User: A tryptophan sits in the site I'm studying on 3-dehydroquinate dehydratase from Clostridia, and an 86-residue minibinder is modelled against it.

The target: MKNVIIKQTILGQGMPKICAPLVETDYESLIHRAASFTGQPVDIAEWRADWFDSILEPDTLDQVLPGLESALKDIPLLFTFRTQREGGHLSASLPAYRSLAERAICSGHVHLVDLELFSGDDMIRETVDLAHRHQVSVILSNHDFAATPKEEEILRRLHHMEDLGADIAKIAVMPQSAGDVLTLLSATHKASQSLSCPLITMSMKGTGLISRLSGEVFGSCLTFGSVKEASAPGQIEVGKLKEFLTAIHENL

The starting binder: MTEKERIRALSKKELKEALKEAVARFQKAVEAGDKEESKKAGKEARAYLAEIARLHDGFIDEDDEVWALYQQFRKAQEEFEELKKQ

Predicted complex (target, then binder):
């Protein structure tokens, strides 16, 4: 298993790490929110850039990324433009999507980038090569909001991500039963034994919550929590998430 | 008061209702082929969705009513993109 090391964060060994999303529509709110992560149990900050106003305008990334990295201090920054097809806010032409990823990679302010598996093999290979030249790690990702694929298909997608050069392979799927959660967890365990890169896997909604807590047992290296002043439905606050992960860790 | 400030002052209940109304207007405008009203209503719906997404840290699929409205918005947006090509 090849670990991924970003600043002080090691993905692929020990307790699963905690990623917290930044979903803001404007610079001032984004910077304020990012600064609030300091002192919280957050190992990686994910900027969901698809919700940011003007993200597709030529100068936006260059105007945002320096202040965002500075506000996060030592917390690694994951740049994610989640396309509308995979549950995100905006659609973008393939050239626009690629341009955003390349500009984030080349900025010097981003430590990880998310690339969607179904955005094209050639584009992915070229962008992975670019990322590695800039010492940026690549998460290849896939999201199924409709169903949980069969175990064999989950494994095939995760192996495809590795074949394309992913530093980390990510899949999130929608369960329609507890059996679907078992399918995701079984695929995770098998992939952890066959892939050389770390995994991020989850079964969605409340039914799938156990999959967001159990990664140390089944082989998922990162999970997602919320840094919020008020409770939000559907996601665990990062402090409580850390408590659950620690309890599991201490009893293994 | 800016539009963002107005939207941020809304309660979660008020936000959901505002989103519901804006999505309905967007759908109606797109079905009617009204490009200007589609653009206006779509922008308004997007603004309410963005605030809801902000409050949910992007996990809008965790609230069934919000998720249904998001899906309706996506469908209308796809239809609007096709309308713009004509």
């Amino acid at each position: 298993m090849k670990n991924v090391i970003i600043k002080q964060t090691i993905l692929g060994q020990g307790m699963p790490k905690i990623c917290a999303p930044l979903v803001e529509t404007d610079y001032e709110s984004l910077i304020h929110r990012a600064a609030s992560f300091t002192g919280q149990p957050v190992d990686i900050a994910e900027w969901r850039a698809d919700w940011f106003d003007s993200i597709l305008e030529p100068d936006t990334l260059d105007q945002v990324l320096p202040g965002l990295e500075s506000a996060l201090k030592d917390i690694p920054l994951l740049f994610t433009f989640r396309t509308q097809r995979e549950g995100g806010h905006l659609s973008a032409s393939l050239p626009a999507y690629r341009s955003l990823a390349e500009r984030a990679i080349c900025s010097g302010h981003v430590h990880l980038v998310d690339l969607e598996l179904f955005s094209g093999d050639d584009m992915i290979r070229e962008t992975v090569d670019l990322a590695h030249r800039h010492q940026v790690s690549v998460i290849l990702s896939n999201h199924d909001f409709a169903a949980t694929p069969k175990e064999e298909e989950i494994l095939r997608r995760l192996h495809h991500m590795e074949d394309l050069g992913a530093d980390i392979a990510k899949i999130a799927v929608m369960p329609q039963s507890a059996g679907d959660v078992l399918t995701l967890l079984s695929a995770t365990h098998k992939a952890s034994q066959s892939l050389s890169c770390p995994l991020i896997t989850m079964s969605m909604k409340g039914t799938g919550l156990i999959s967001r807590l159990s990664g140390e047992v089944f082989g998922s290296c990162l999970t997602f929590g919320s840094v919020k002043e008020a409770s939000a439905p559907g996601q665990i606050e990062v402090g409580k998430l850390k408590e659950f992960l620690t309890a599991i860790h201490e009893n293994l | 008061m800016t539009e963002k400030e107005r939207i941020r002052a809304l309660s979660k209940k008020e936000l959901k209702e505002a989103l519901k109304e804006a999505v309905a207007r967007f759908q109606k405008a797109v079905e009617a082929g009204d490009k200007e009203e589609s653009k206006k209503a779509g922008k308004e719906a997007r603004a309410y969705l963005a605030e809801i997404a902000r409050l949910h840290d992007g996990f809008i699929d965790e609230d069934d009513e919000v998720w249904a409205l998001y899906q309706q918005f996506r469908k209308a947006q796809e239809e609007f993109e096709e309308l713009k090509k004509q």

How do they meet?

Reply: Every structure and binding effect here, however plausible, is computed rather than measured. That tryptophan, target Trp51, lies against Leu49, Ala50 and Ala53 of the binder's third helix. In the following loop, binder Asp57 pairs with target Arg33 and Lys228, while binder Phe59 rests on target Pro21 and Gln235. The first and fourth helices add further contacts. Each variant is compared with the incumbent, the best design so far.

User: What's the effect on binding of threonine in place of Phe59?

Reply: Negative, by prediction. The smaller, polar residue leaves target Pro21 and Gln235 for Phe145. The binder shifts, and its Asp57 loses the salt bridge to target Arg33, suggesting that the ring helps position the loop.

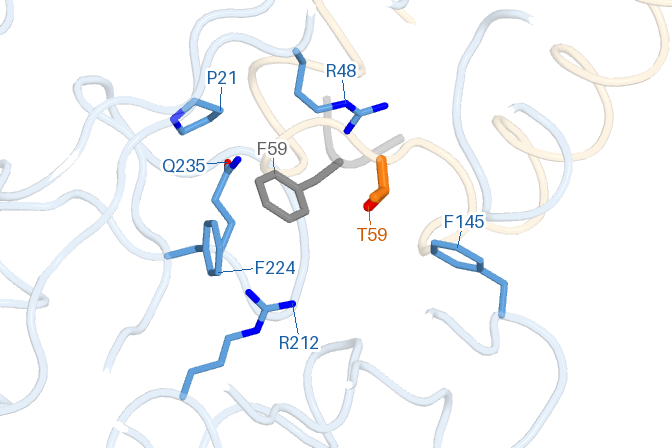
Threonine (orange) in place of Phe59 (gray), with target residues including Pro21, Phe145 and Gln235 in blue. These views use one predicted model apiece and draw its polar contacts as dashes; only those that persist from model to model count as bonds in the text.

User: What happens when the binder carries glutamate in place of Asp57?

Reply: Binding probably deteriorates. The charge is kept, but the side chain trades target Arg33, Lys228 and a hydrogen bond to Ser226 for Arg212 and Phe224 as the binder moves. The extra methylene may overreach the original partners.

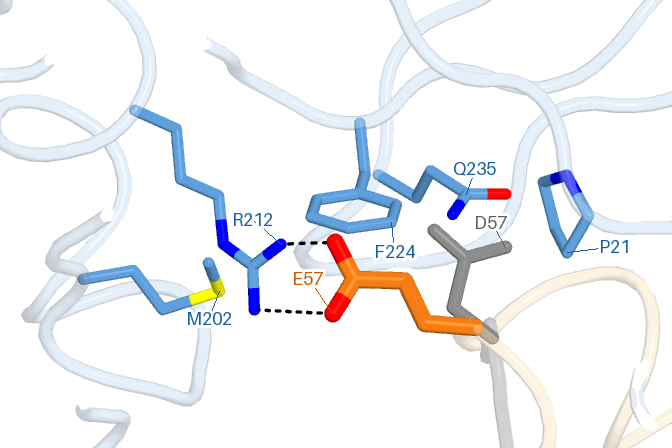
Glutamate in place of Asp57, with the old binder laid onto the new pose, near target Arg212 and Phe224.

User: Does the variant with valine in place of His56 and isoleucine in place of Asp57 bind more tightly than the incumbent?

Reply: No; predicted binding is far weaker. Binder His56, ending the third helix, only grazes target Ala232, while isoleucine cannot supply the aspartate's salt bridges. The variant has no reliable placement, and the two effects cannot be separated.

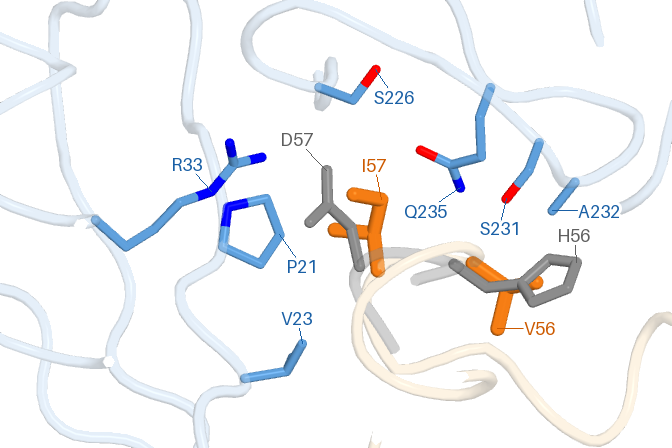
Valine in place of His56 and isoleucine in place of Asp57, with target Arg33, Ser226 and Ala232.

User: What's the effect of threonine in place of Ala53?

Reply: Strongly negative, as modelled. The alanine sits against target Trp51, and with threonine no convincing complex emerges. A branched side chain may crowd the indole, and it also suits a helix less well.

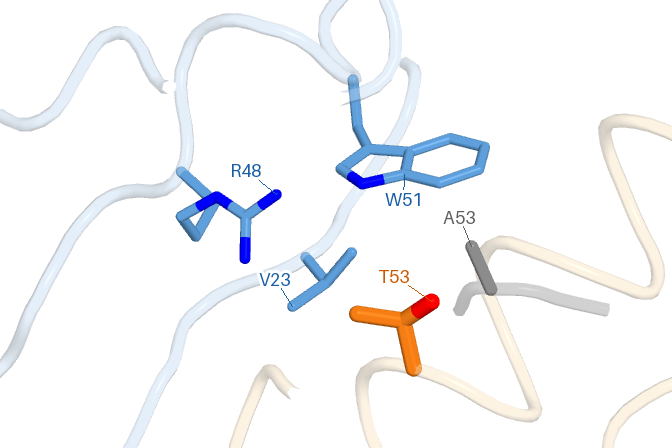
Threonine in place of Ala53, with target Val23, Arg48 and Trp51.

User: What happens with proline in place of Phe59?

Reply: Binding probably deteriorates sharply, and the binder's position becomes uncertain. Proline removes the aromatic ring that meets target Pro21 and Gln235, and its restricted backbone may distort the loop.

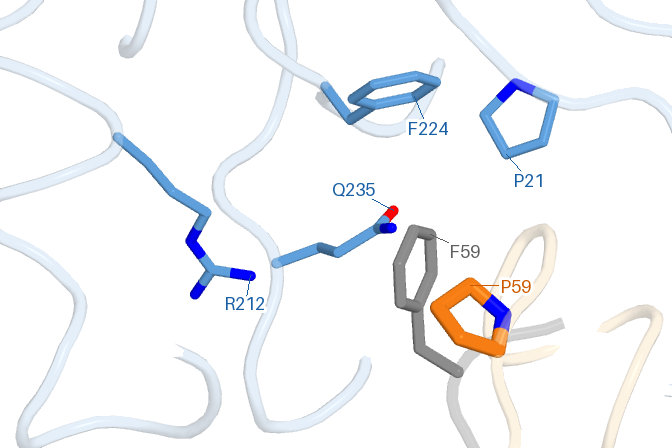
Proline in place of Phe59, with target Pro21, Phe224 and Gln235.

User: Does alanine in place of Asp57 tighten binding?

Reply: No; binding is expected to be weaker. Alanine touches target Pro21 but offers no charge to Arg33 or Lys228 and no hydrogen bond to Ser226. The binder also shifts, bringing its Arg54 near the like charge of target Arg33.

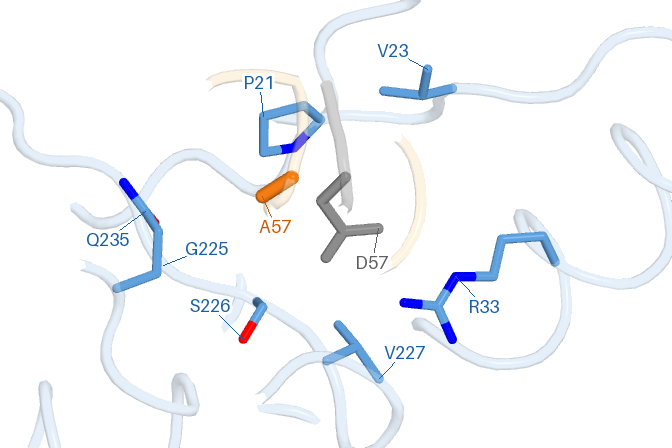
Alanine in place of Asp57, with target Pro21, Arg33 and Ser226.

User: And the effect of proline in place of Asp57?

Reply: Strongly negative, by prediction. The same polar links give way to contact with target Pro21, and binder Phe59 comes away from target Pro21 and Gln235. Backbone strain may compound the loss of charge.

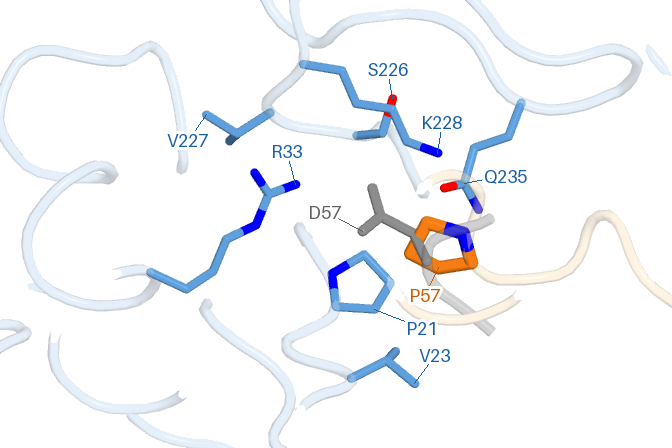
Proline in place of Asp57, with target Pro21, Arg33 and Lys228.

User: What happens with leucine in place of Lys4 and leucine in place of Glu62?

Reply: Binding probably deteriorates. In the first helix, binder position 4 gives up salt bridges to target Asp26 and Asp53. In the loop, position 62 moves from target Gly234 to Ala232 and Gln235. The lost charge pairing is a plausible cause, but neither substitution appears alone.

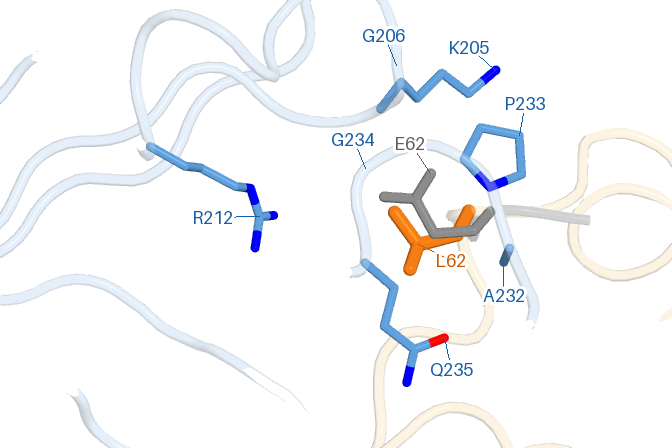
Leucine in place of Glu62, with target Ala232, Gly234 and Gln235.

User: Does the variant with valine in place of Arg74 bind more tightly?

Reply: Yes, it is predicted to, and it becomes the incumbent. This fourth-helix position loses its hydrogen bond to the backbone of target Gln84 but still leans on that residue, while binder Lys4 gains a hydrogen bond to target Thr25. Holding a long, flexible arginine still may cost more than it returns, though the contacts don't settle this.

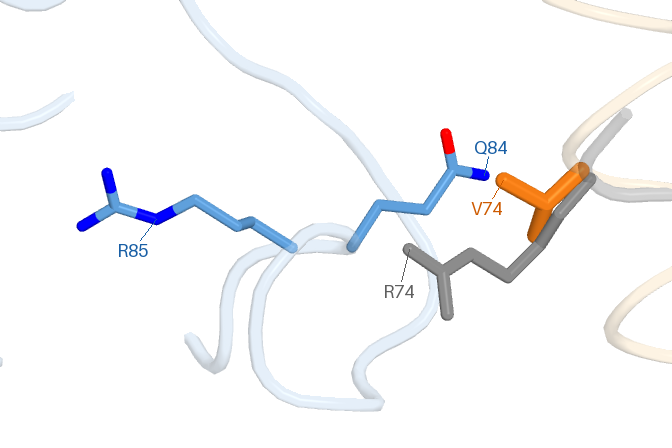
Valine in place of Arg74, with target Gln84 and Arg85.

User: What's the effect of tyrosine in place of Lys12?

Reply: Positive, as computed, so Tyr12 is carried forward with Val74. The lysine, in the second helix, hardly reaches target Ser231, whereas tyrosine lies against target Pro233. Aromatic rings sit well on proline, which may outweigh binder Arg8 losing its links to target Asp26 and Ser29.

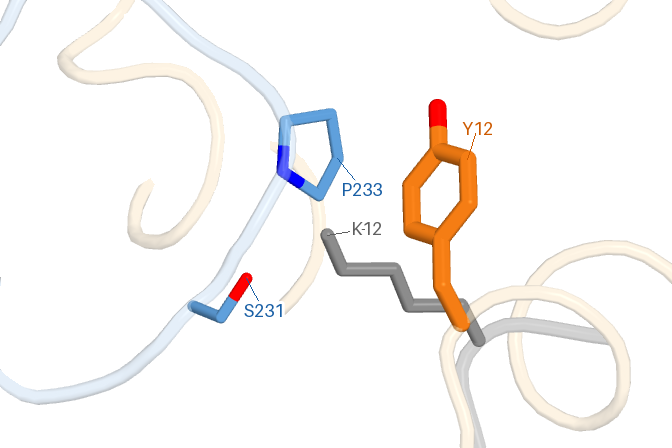
Tyrosine in place of Lys12, with target Ser231 and Pro233.

User: What happens with tyrosine in place of Asp61?

Reply: Binding probably deteriorates. This loop position keeps target Phe145 but exchanges Met174 for Gly87. The binder shifts and its Tyr12 leaves target Pro233, so accommodating the ring may disturb useful contacts elsewhere.

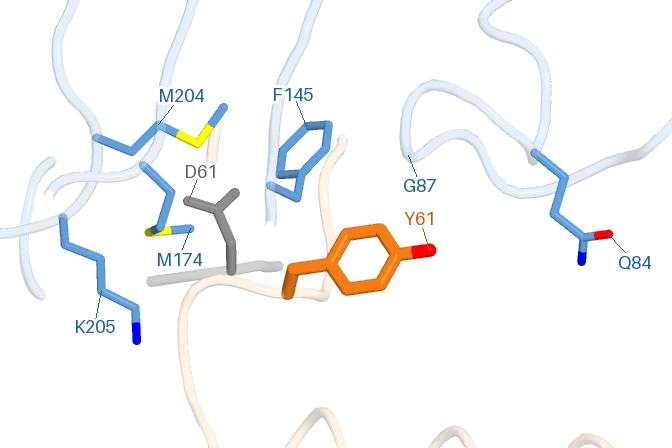
Tyrosine in place of Asp61, with target Gly87, Phe145 and Met174.

User: On this incumbent, does alanine in place of Asp57 give tighter binding?

Reply: No; modelled binding is again weaker. Alanine still touches target Pro21 and Ser226, but the salt bridge to Arg33 and the hydrogen bond to Ser226 disappear. With other contacts unchanged, those polar links are the likely reason.

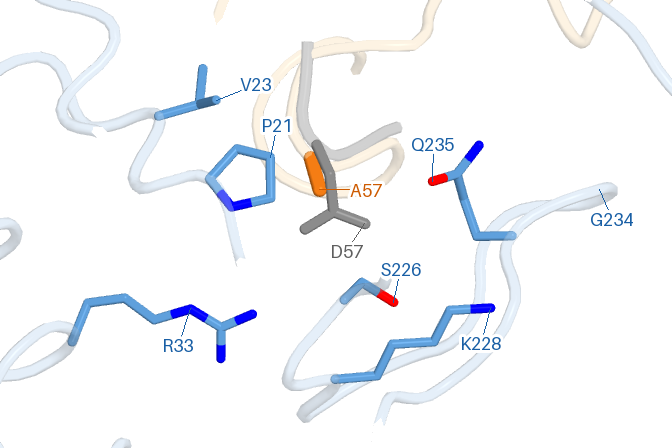
Alanine in place of Asp57, with target Pro21, Arg33, Ser226 and Lys228.

User: What's the effect of phenylalanine in place of Leu49?

Reply: Strongly negative, by prediction. Both side chains meet target Trp51, but the larger one seems to push the binder out of position. Its Asp57, Phe59 and Trp67 lose target Arg33, Phe224 and Phe145, respectively.

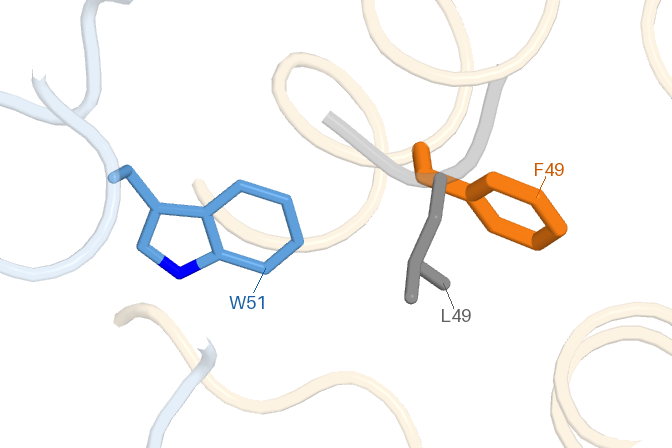
Phenylalanine in place of Leu49, with target Trp51.

User: What happens with tyrosine in place of Gly58?

Reply: Binding probably deteriorates greatly. This loop glycine only brushes target Val23 and Arg48, and the variant finds no dependable docking position. There may be no room for a ring, or the turn may need glycine's backbone freedom.

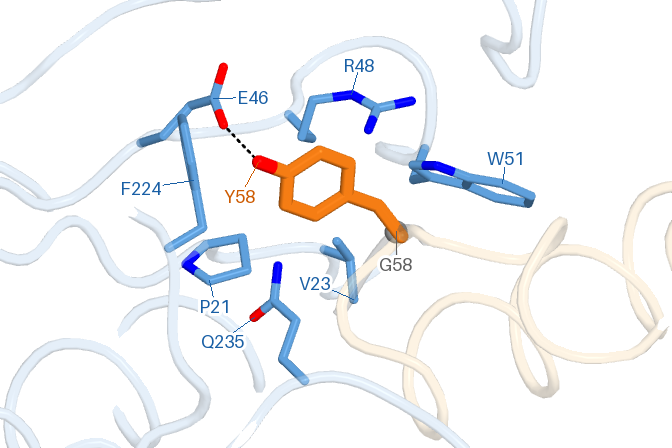
Tyrosine in place of Gly58, with target Val23, Arg48 and Trp51.

User: Does tyrosine in place of Ala53 tighten binding?

Reply: No; computed binding is far weaker. Contact with target Trp51 remains, but binder Asp57 loses target Arg33 and binder Phe59 loses target Gln235. Together with the threonine result, this suggests space for only a small side chain.

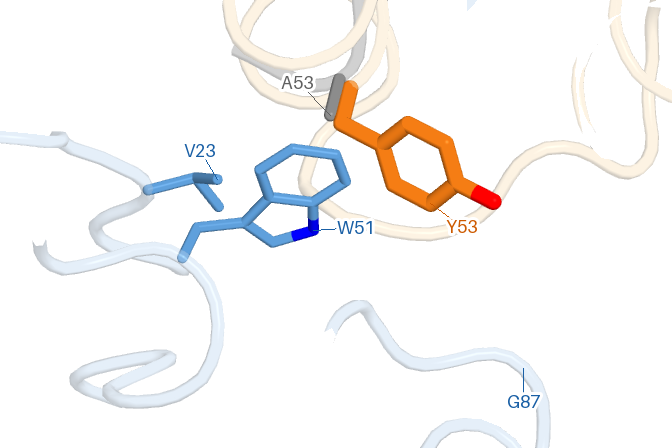
Tyrosine in place of Ala53, with target Val23, Trp51 and Gly87.

User: What's the effect of isoleucine in place of Phe59?

Reply: Strongly negative, as modelled. In the incumbent, the ring meets target Phe224 and Gln235. Isoleucine keeps only Gln235, and new backbone hydrogen bonds from the loop to target Arg48 and Lys205 don't compensate. Hydrophobicity alone seems insufficient without the ring's shape and reach.

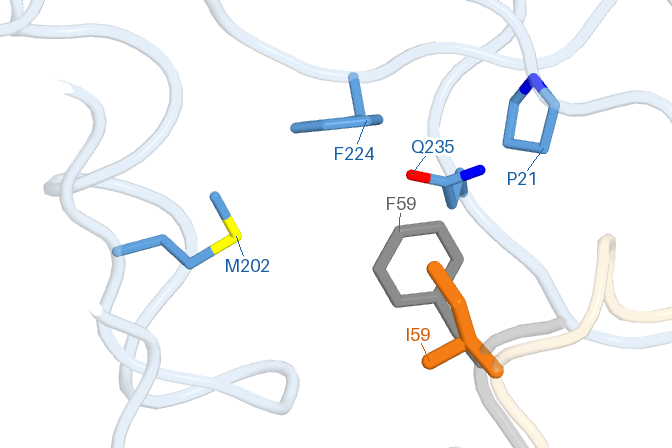
Isoleucine in place of Phe59, with target Pro21, Phe224 and Gln235.

User: What happens with arginine in place of Leu55?

Reply: Binding probably stays level, and the incumbent stands. At this third-helix position, either side chain merely skims the target loop around Ala232, which may explain the indifference.

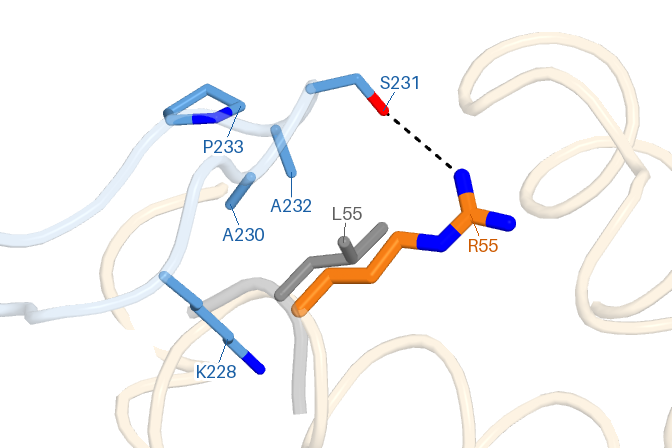
Arginine in place of Leu55, with target Lys228, Ser231 and Ala232.

User: Does the variant with threonine in place of His56 and tyrosine in place of Asp61 bind more tightly?

Reply: Yes, it is predicted to, and both are kept. Binder position 56 withdraws from target Pro233 and just grazes Ala232. Binder Tyr61 keeps target Phe145 and Met174 and adds Met204, a nonpolar patch suited to a ring, while binder Arg8 regains target Asp26 and Ser29. Since Tyr61 alone fares worse, the smaller residue at 56 may let it settle, but threonine's effect on its own is unknown.

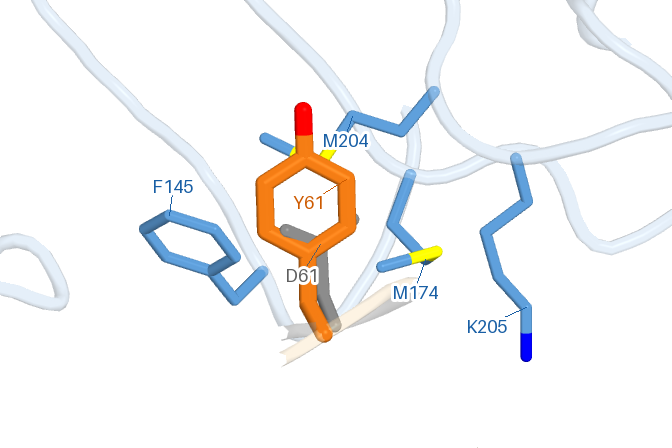
Tyrosine in place of Asp61, with target Phe145, Met174 and Met204.

User: Which design is best overall?

Reply: The one carrying Tyr12, Thr56, Tyr61 and Val74. It is predicted to bind far better than the start, with a confidently modelled interface.

Its sequence: MTEKERIRALSYKELKEALKEAVARFQKAVEAGDKEESKKAGKEARAYLAEIARLTDGFIYEDDEVWALYQQFVKAQEEFEELKKQ

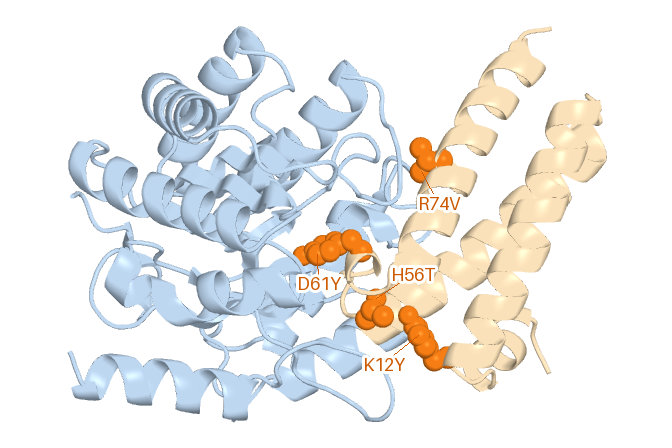
The final complex, with the target pale blue, the binder pale orange and side chains that differ from the start as orange spheres.

User: So what does this target want from a binder?

Reply: The predictions favor a compact helical face against target Trp51, made of binder Leu49, Ala50 and Ala53. In the binder's loop, they favor a short acid at 57 for target Arg33 and Ser226, glycine at 58, and phenylalanine at 59 for target Pro21, Phe224 and Gln235.

Around that core, they prefer tyrosine at 12 against target Pro233, valine at 74 beside target Gln84, and tyrosine at 61 over target Phe145, Met174 and Met204, provided threonine at 56 accompanies it. They disfavor leucines at 4 and 62 together, extra bulk at 49, 53 or 58, a longer or uncharged side chain at 57, and loss of the aromatic ring at 59.